The target was an endonuclease domain-containing protein from Pseudomonadota.

Target sequence: MGFLKYEKRLTTLARANRKAPTPAENLLWQKVLRSRQFDGHKFHRQKPIGPYVVDFYCAELKLVIEVDGDSHAEQAEYDAQRTAFLGSHGLHVLRYANRDILNNLPSVFEHLQTQLETP

Starting nanobody, numbered sequentially along the chain: QVQLVESGGGLVQAGDSLRLSCAASGRTSSLWVQGWFRQALGKEREFVAVIRLGDGNTYYTDSVKGRFTISRDNAKNTVYLQMNSLKPEDTAVYYCARGLPTDGDDPGDPSEYWYWGQGTQVTVSS

Predicted structure:
């Protein structure tokens, strides 16, 4: 059960701002994150947090995972503002390149596992 | 670090009222959702009520609607639960929780909450 009355406008804005999942995002979701398959943790896709919609989010780990494409100067400033906002709320942000997910998912998975071992 | 400290619990009779407080330390944000779960002896922790600090939107479990009112005082970083017409079945340890559930999430799922208080006992005798 959600806050349907409160979230209706924000949910509409988040949906309007969401892009279709990239192949990398879909691969990470299907093979690693969905259905509590990563150590029993519940991940959300396209989670609205304030003015942003993050690629993946886990409340238990206080974790955001972002799948990044190529960076440009304009994207770098927006990403910095986004990361600062998320960090100001206590979220840990991990970023993985599209290429690493598509071509080296085992290394991405191993890196993500190390994040569970840190207190 | 956010710490949540509950107060206001106690022993009361059926029909009485009681007000719980949950004071949060640390920086506040309009994004936080804060409220109450409760756990009766031998039972699983269950959702009671939550309020989003930014707009005051509330959500209640069905068994407390009309009897309990959740409110906030953002200047004091505190959330209150006014419990009227108390029944013996309201007897439980009441835990304050704070997290970021949004539309599409289940606000009654404890895994959506980041911070938990130590709990305060409410006992309602018949």
């Amino acid at each position: 059960m959600g806050f349907l009355k409160y979230e209706k406008r924000l949910t509409t804005l988040a949906r309007a701002n969401r892009k279709a999942p990239t192949p990398a995002e879909n691969l990470l979701w299907q093979k690693v994150l969905r259905s509590r398959q990563f150590d029993g943790h519940k991940f959300h896709r396209q989670k609205p947090i304030g003015p942003y919609v993050v690629d993946f989010y886990c409340a238990e780990l206080k974790l955001v995972i972002e799948v990044d494409g190529d960076s440009h100067a304009e994207q770098a400033e927006y990403d910095a503002q986004r990361t600062a906002f998320l960090g100001s709320h206590g979220l840990h942000v991990l970023r993985y390149a599209n290429r690493d997910i598509l071509n080296n998912l085992p290394s991405v998975f191993e890196h993500l596992q190390t994040q569970l071992e840190t207190p | 670090q956010v710490q949540l400290v509950e107060s206001g619990g106690g022993l009361v009779q059926a029909g009485d009222s009681l007000r719980l407080s949950c004071a949060a330390s640390g920086r506040t944000s309009s994004l936080w959702v804060q409220g109450w779960f409760r756990q009766a002896l031998g039972k699983e922790r269950e959702f009671v009520a939550v309020i989003r600090l930014g707009d005051g939107n509330t959500y209640y479990t069905d068994s407390v609607k009309g009897r309990f009112t959740i409110s906030r005082d953002n200047a004091k970083n505190t959330v209150y639960l006014q419990m009227n017409s108390l029944k013996p079945e309201d007897t439980a340890v009441y835990y304050c929780a704070r997290g970021l559930p949004t539309d599409g999430d289940d606000p009654g799922d404890p895994s959506e909450y980041w911070y938990w208080g130590q709990g305060t006992q409410v006992t309602v005798s018949s």

All structures and binding effects described here were predicted by computer, and none was measured.

## Mutant 1: D55T

The CDR2 edit D55T had a positive predicted effect relative to the starting design. D55 had no stable target contact, while threonine grazed target Y6, and binder V33 lost its packing against target F3. Removing a charge may have helped, but the contacts explained little. This mutant became the reference for further edits.

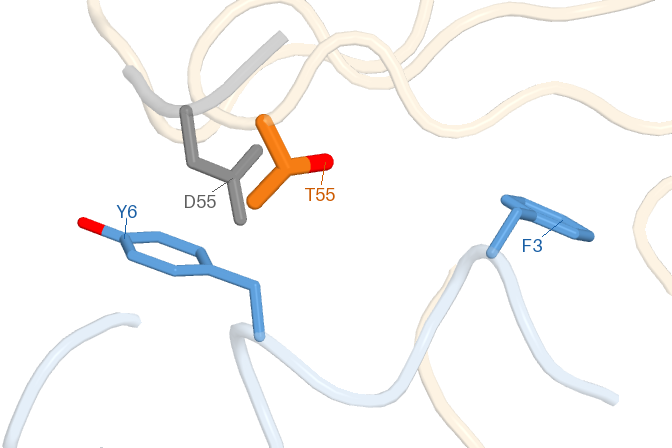
D55T near target F3 and Y6, with the old side chain in gray, the new one in orange and target residues in blue. Here and below, any dashes link polar atoms that lie close in one sampled model; the description keeps to bonds found in a majority of the models.

## Mutant 2: P101W

For P101W, in CDR3, the predicted effect was strongly negative. Proline had only brushed target L4 and K47, yet the mutant could not be placed reliably on the target. The loop, as it then stood, may have been unable to accommodate the bulky indole.

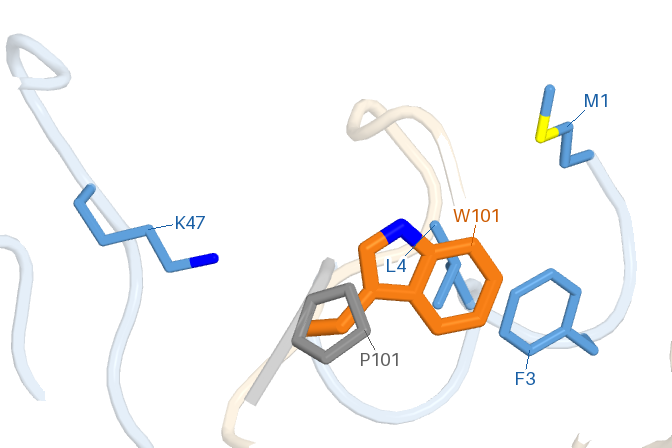
P101W overlaid on the reference pose, with target F3, L4 and K47.

## Mutant 3: N57K + D103P

Together, N57K + D103P had a large negative predicted effect. N57 in CDR2 had rested against target F3, and D103 in CDR3 had skimmed target M1, L4 and K5. No dependable complex emerged. Either a charge beside the phenyl ring or proline's constraint on the backbone could have been responsible.

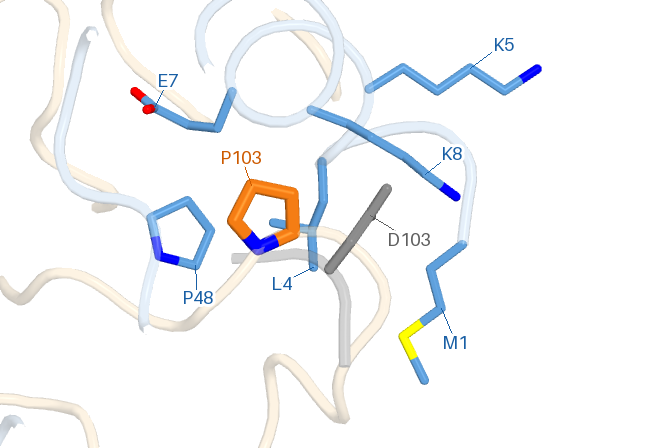
D103P overlaid on the reference pose, near target M1, L4 and K5.

## Mutant 4: L31R + P107M

The predicted effect of L31R + P107M was sharply negative. L31 in CDR1 had packed against target G50, F85 and H89, and P107 in CDR3 against target F3. The mutant's binding mode was uncertain. Arginine plausibly suited leucine's largely nonpolar patch poorly, although the methionine could also have contributed.

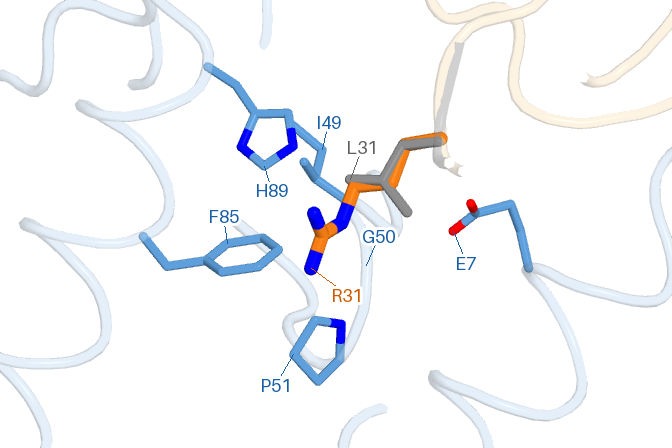
L31R superimposed on the reference pose, beside target G50, F85 and H89.

## Mutant 5: L31M + E112A

L31M + E112A was also strongly negative in its predicted effect, giving no trustworthy pose. Methionine kept binder position 31 hydrophobic, but alanine removed a CDR3 carboxylate that had formed a salt bridge with target K42 and a hydrogen bond with target H44. That loss seemed the likelier cause, though it was not tested alone.

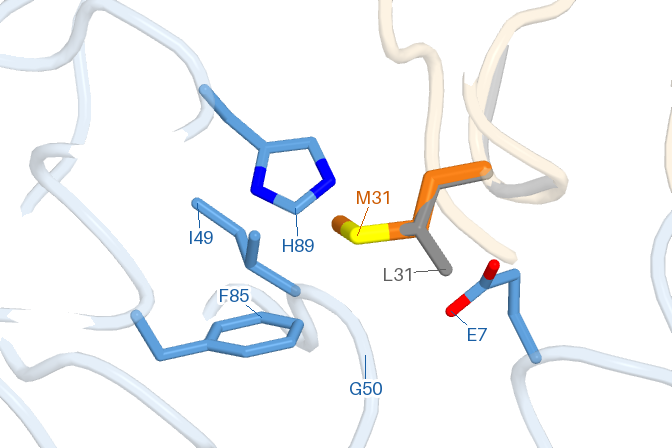
L31M overlaid on the reference pose, with target I49, G50, F85 and H89.

## Mutant 6: D103G

On its own, D103G produced a large negative predicted effect. The aspartate's faint contacts with target M1, L4 and K5 hardly explained why the complex could no longer be modelled with confidence. Glycine allows many backbone conformations and may have loosened CDR3.

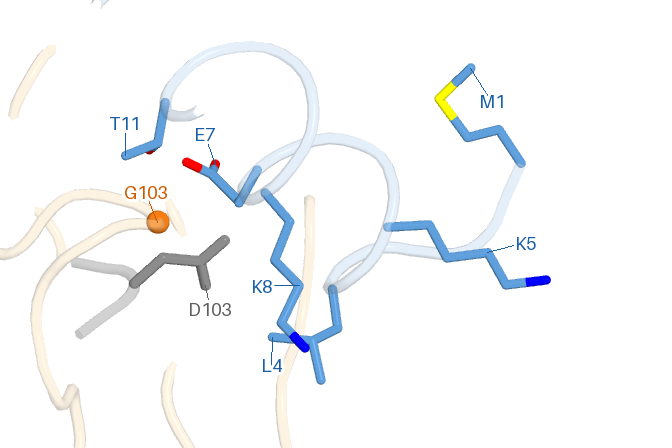
D103G beside target M1, L4 and K5.

## Mutant 7: D103Y

With D103Y, the predicted effect was negative. Tyrosine replaced the aspartate's glancing contacts with packing against target L4, K8 and T11, while binder V33 and R52 settled against target F3. More contact therefore did not mean better predicted binding. The aspartate may have contributed through charge or loop shape, which would also fit the glycine result.

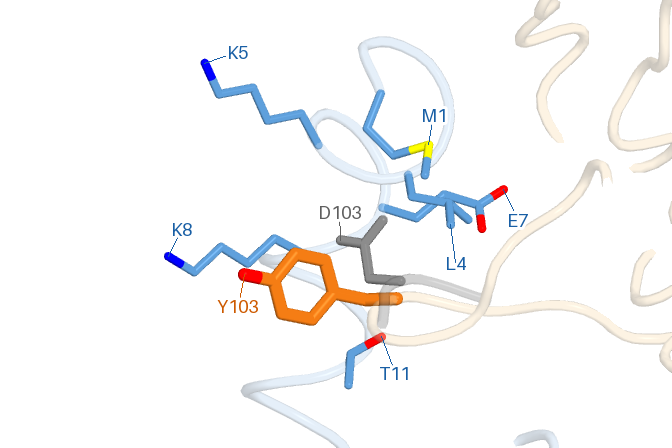
D103Y with target L4, K8 and T11.

## Mutant 8: D109S

The CDR3 edit D109S had a strongly negative predicted effect. D109 had formed a salt bridge with target K42, and the mutant had no reliable placement. Serine can make hydrogen bonds but carries no charge, suggesting that polarity alone was insufficient here.

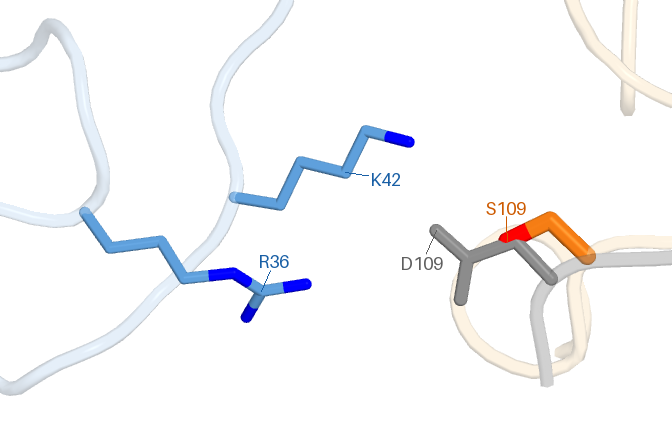
D109S superimposed on the reference pose, facing target R36 and K42.

## Mutant 9: D103Q + Y115E

Combining D103Q + Y115E in CDR3 gave a large negative predicted effect and left the pose unresolved. Glutamine removed the charge near target M1, L4 and K5, while glutamate replaced a ring that had lain against target K62. An acid near a lysine can look attractive, but it may not make up for lost packing. Either edit could have done the damage.

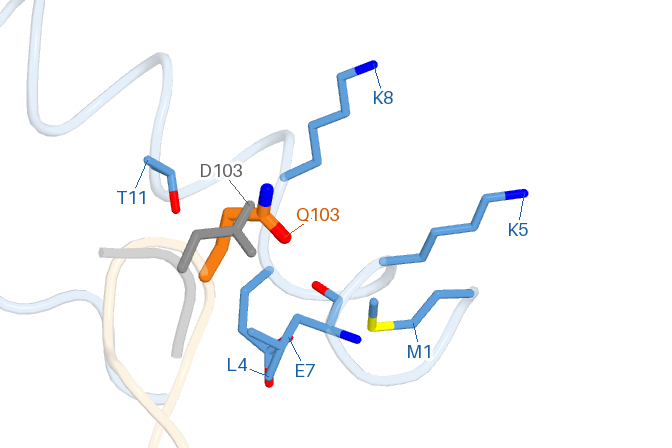
D103Q near target M1, L4 and K5.

## Mutant 10: S111N + E112L

For the neighboring CDR3 edits S111N + E112L, the predicted effect was strongly negative. S111 had sat against target E60, and E112 had engaged target K42 and H44. No convincing complex remained. Like alanine, leucine could not preserve the polar bonds of E112, a plausible shared cause, though the larger asparagine may also have interfered.

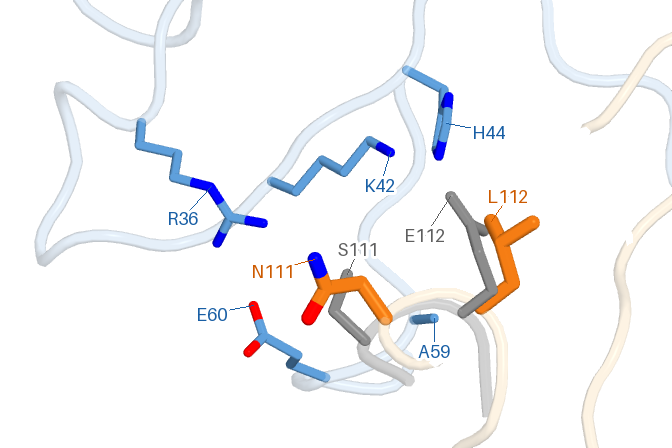
S111N + E112L overlaid on the reference pose, with target K42, H44 and E60.

## Mutant 11: R52H + D105E

R52H + D105E had a negative predicted effect. In CDR2, histidine exchanged arginine's light contacts with target F3 and L4 for packing and a hydrogen bond with target Y6. In CDR3, D105 had bonded to target H44 and K47, whereas the longer glutamate paired with target K42.

The pose shifted: binder L100 and T102 lost their hydrogen bonds to target K47, binder P101 gained one through its backbone, and L100 packed against target I49 and Y57. The new contacts apparently did not compensate for the old ones.

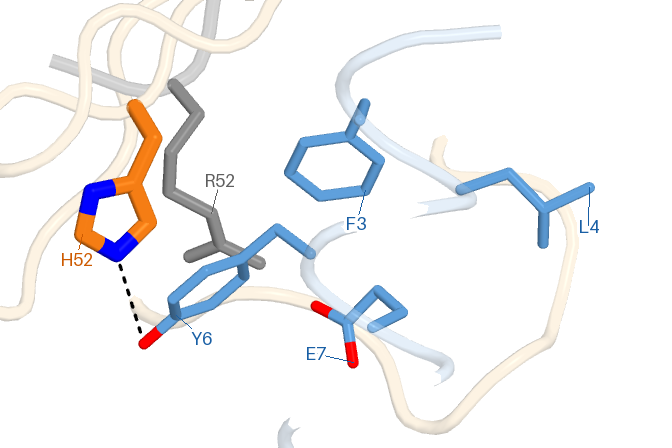
R52H beside target F3, L4 and Y6.

## Mutant 12: S29R + L31W

In CDR1, S29R + L31W brought a sharply negative predicted effect. S29 had hydrogen-bonded to target H89, next to the patch covered by binder L31. With both side chains enlarged, the nanobody could not be positioned confidently, perhaps because they crowded the surface around target F85 and H89.

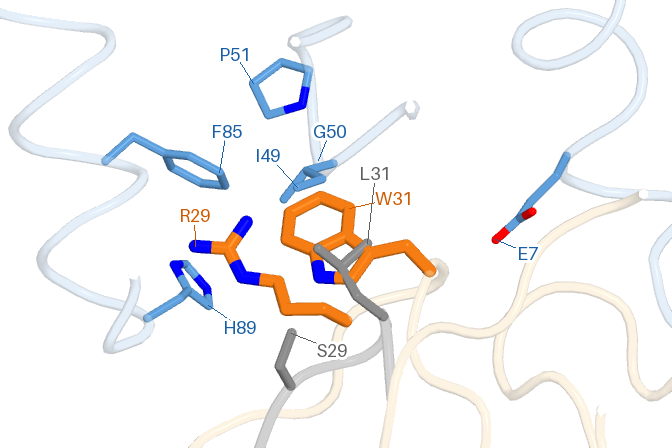
S29R + L31W with target G50, F85 and H89.

## Mutant 13: P101W + W114Q

The predicted effect of P101W + W114Q, both in CDR3, was positive. W114 had hydrogen-bonded to target Y57 and packed against target A59, K62, H89, G90 and L91. Glutamine kept the bond to Y57 and the packing with A59 and K62. It added a backbone hydrogen bond to target K62 and a hydrogen bond to the backbone of target H89. W101 only grazed target K47.

The pose shifted, bringing binder S29, W32 and L100 against target H89, while binder N57 left target F3 and binder D105 lost its bond to target H44. Since P101W alone had been strongly negative on the same reference, W114Q made the difference in that context, possibly by giving the loop room to resettle. Both edits were carried forward in the new reference.

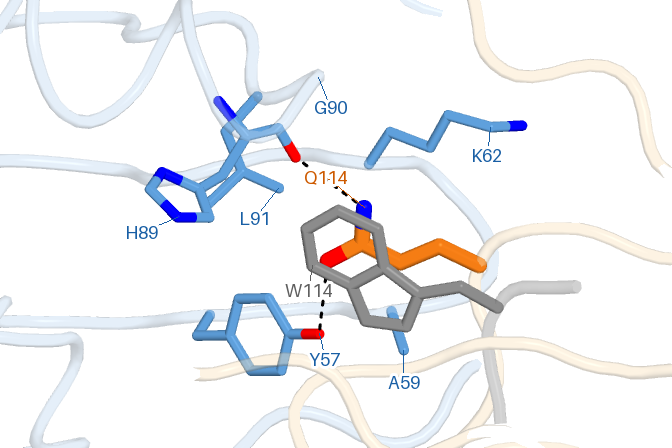
W114Q among target Y57, A59, K62 and H89.

## Mutant 14: R52Y + Q114W

R52Y + Q114W had a large negative predicted effect. R52 had no persistent target contact in this reference, whereas Q114 bonded to target Y57, K62 and H89. As in mutant 2, tryptophans at both binder positions 101 and 114 came with no reliable pose. This suggested that the two were incompatible, although R52Y could have contributed.

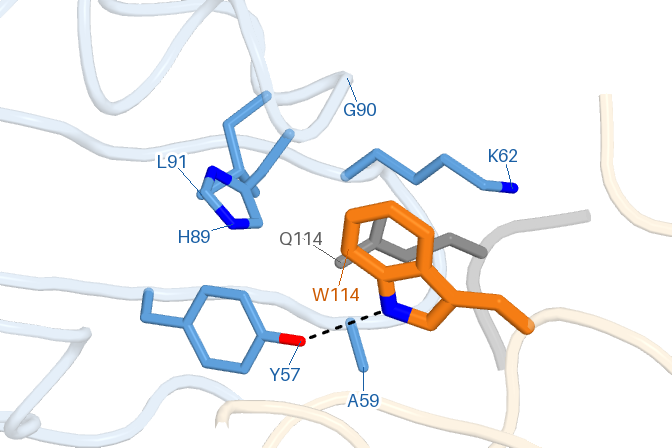
Q114W with target Y57, K62 and H89.

## Mutant 15: L31M + L100I

For L31M + L100I, the predicted effect was negative. M31 retained leucine's contacts and added target I49. In CDR3, I100 kept the backbone hydrogen bond to target K47, but both it and binder S29 stopped packing against target H89. That loss may have outweighed the gains, which included binder T102 against target P48 and binder E112 against target H44. Neither edit was tested separately.

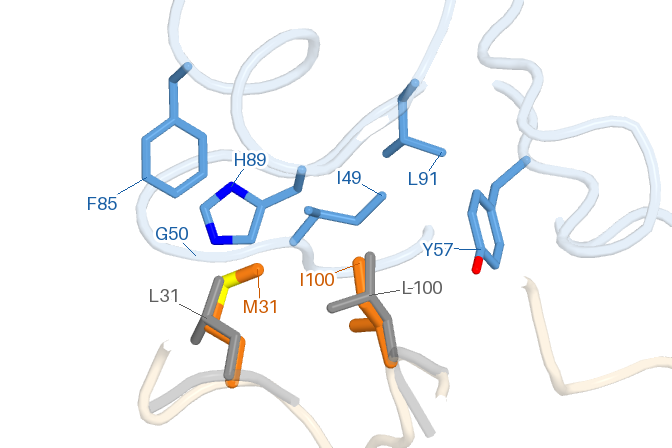
L31M + L100I near target I49, F85 and H89.

## Mutant 16: D109L

A strongly negative predicted effect followed D109L. In this reference, D109 formed salt bridges with both target R36 and K42. Leucine could form neither, and the pose became uncertain. Polar and hydrophobic replacements had now both fared badly, pointing to a need for negative charge.

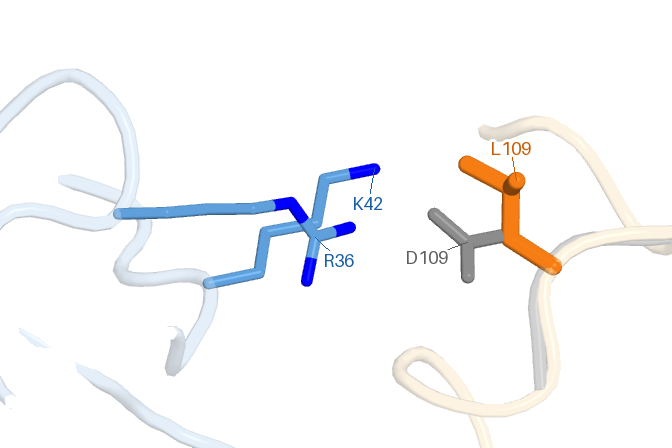
D109L overlaid on the reference pose, beside target R36 and K42.

## Mutant 17: S29G

The predicted effect of S29G was roughly neutral. Glycine gave up serine's hydrogen bond and packing with target H89, while binder E112 gained packing against target H44. The serine's bond was probably worth little, as can happen where water competes for the same groups. The reference kept S29.

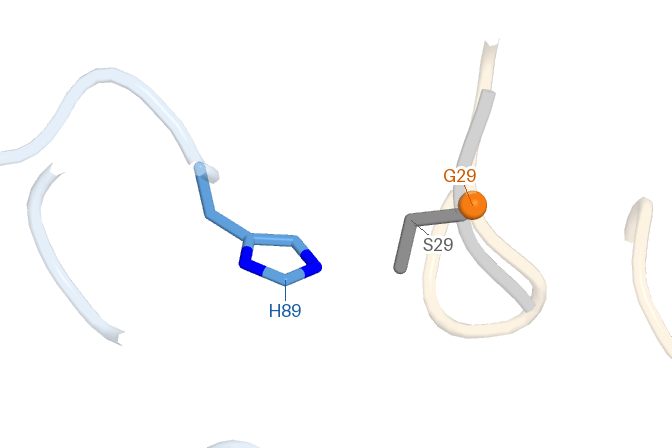
S29G next to target H89.

## Mutant 18: T55D + E112D

T55D + E112D had a positive predicted effect, and both edits were kept. Binder position 55 returned to aspartate, with no stable target contact before or after. D112 preserved glutamate's packing and salt bridge with target K42 and its hydrogen bond to target H44. A shorter acid may have held these partners with less loss of flexibility, but the unchanged contacts did not explain the gain, and neither edit could be credited alone.

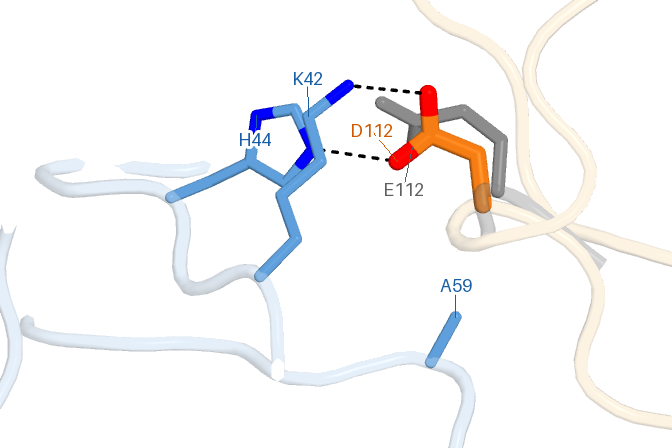
E112D with target K42, H44 and A59.

## The resulting design

The best design overall differed from the start by P101W + E112D + W114Q. Their combined predicted effect was strongly positive, and the interface was modelled with confidence.

Final sequence: QVQLVESGGGLVQAGDSLRLSCAASGRTSSLWVQGWFRQALGKEREFVAVIRLGDGNTYYTDSVKGRFTISRDNAKNTVYLQMNSLKPEDTAVYYCARGLWTDGDDPGDPSDYQYWGQGTQVTVSS

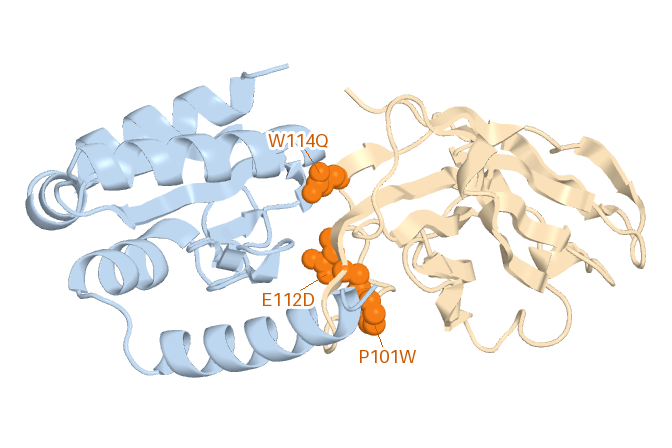
The whole final complex, with the target in pale blue, the binder in pale orange and side chains that differ from the start as orange spheres.

## What the predictions favored

The predictions favored an acidic CDR3 facing the target's basic residues. In the final model, binder D105 paired with target K47, D109 with target R36 and K42, and D112 with target K42 and H44. Nearby, the small binder S111 hydrogen-bonded to target R36 and E60. Every mutant lacking the acid at 109 or 112 was strongly disfavored, though 112 was only changed alongside other edits.

A second patch appeared to suit medium-sized hydrophobic side chains. Binder L31 and L100 together covered target F3, I49, G50, Y57, F85 and H89, with binder W32 also against H89. Beside this patch, the predictions preferred a hydrogen-bonding glutamine at binder position 114 when 101 was tryptophan, and the aromatic Y115 stayed against target K62.

The predictions argued against neutralizing the CDR3 acids, including the lightly contacting D103, and against pairing tryptophans at binder positions 101 and 114. On the weaker evidence of double mutants, they also favored keeping leucine at 31 and 100 and aspartate at 105, even when replacements offered new contacts.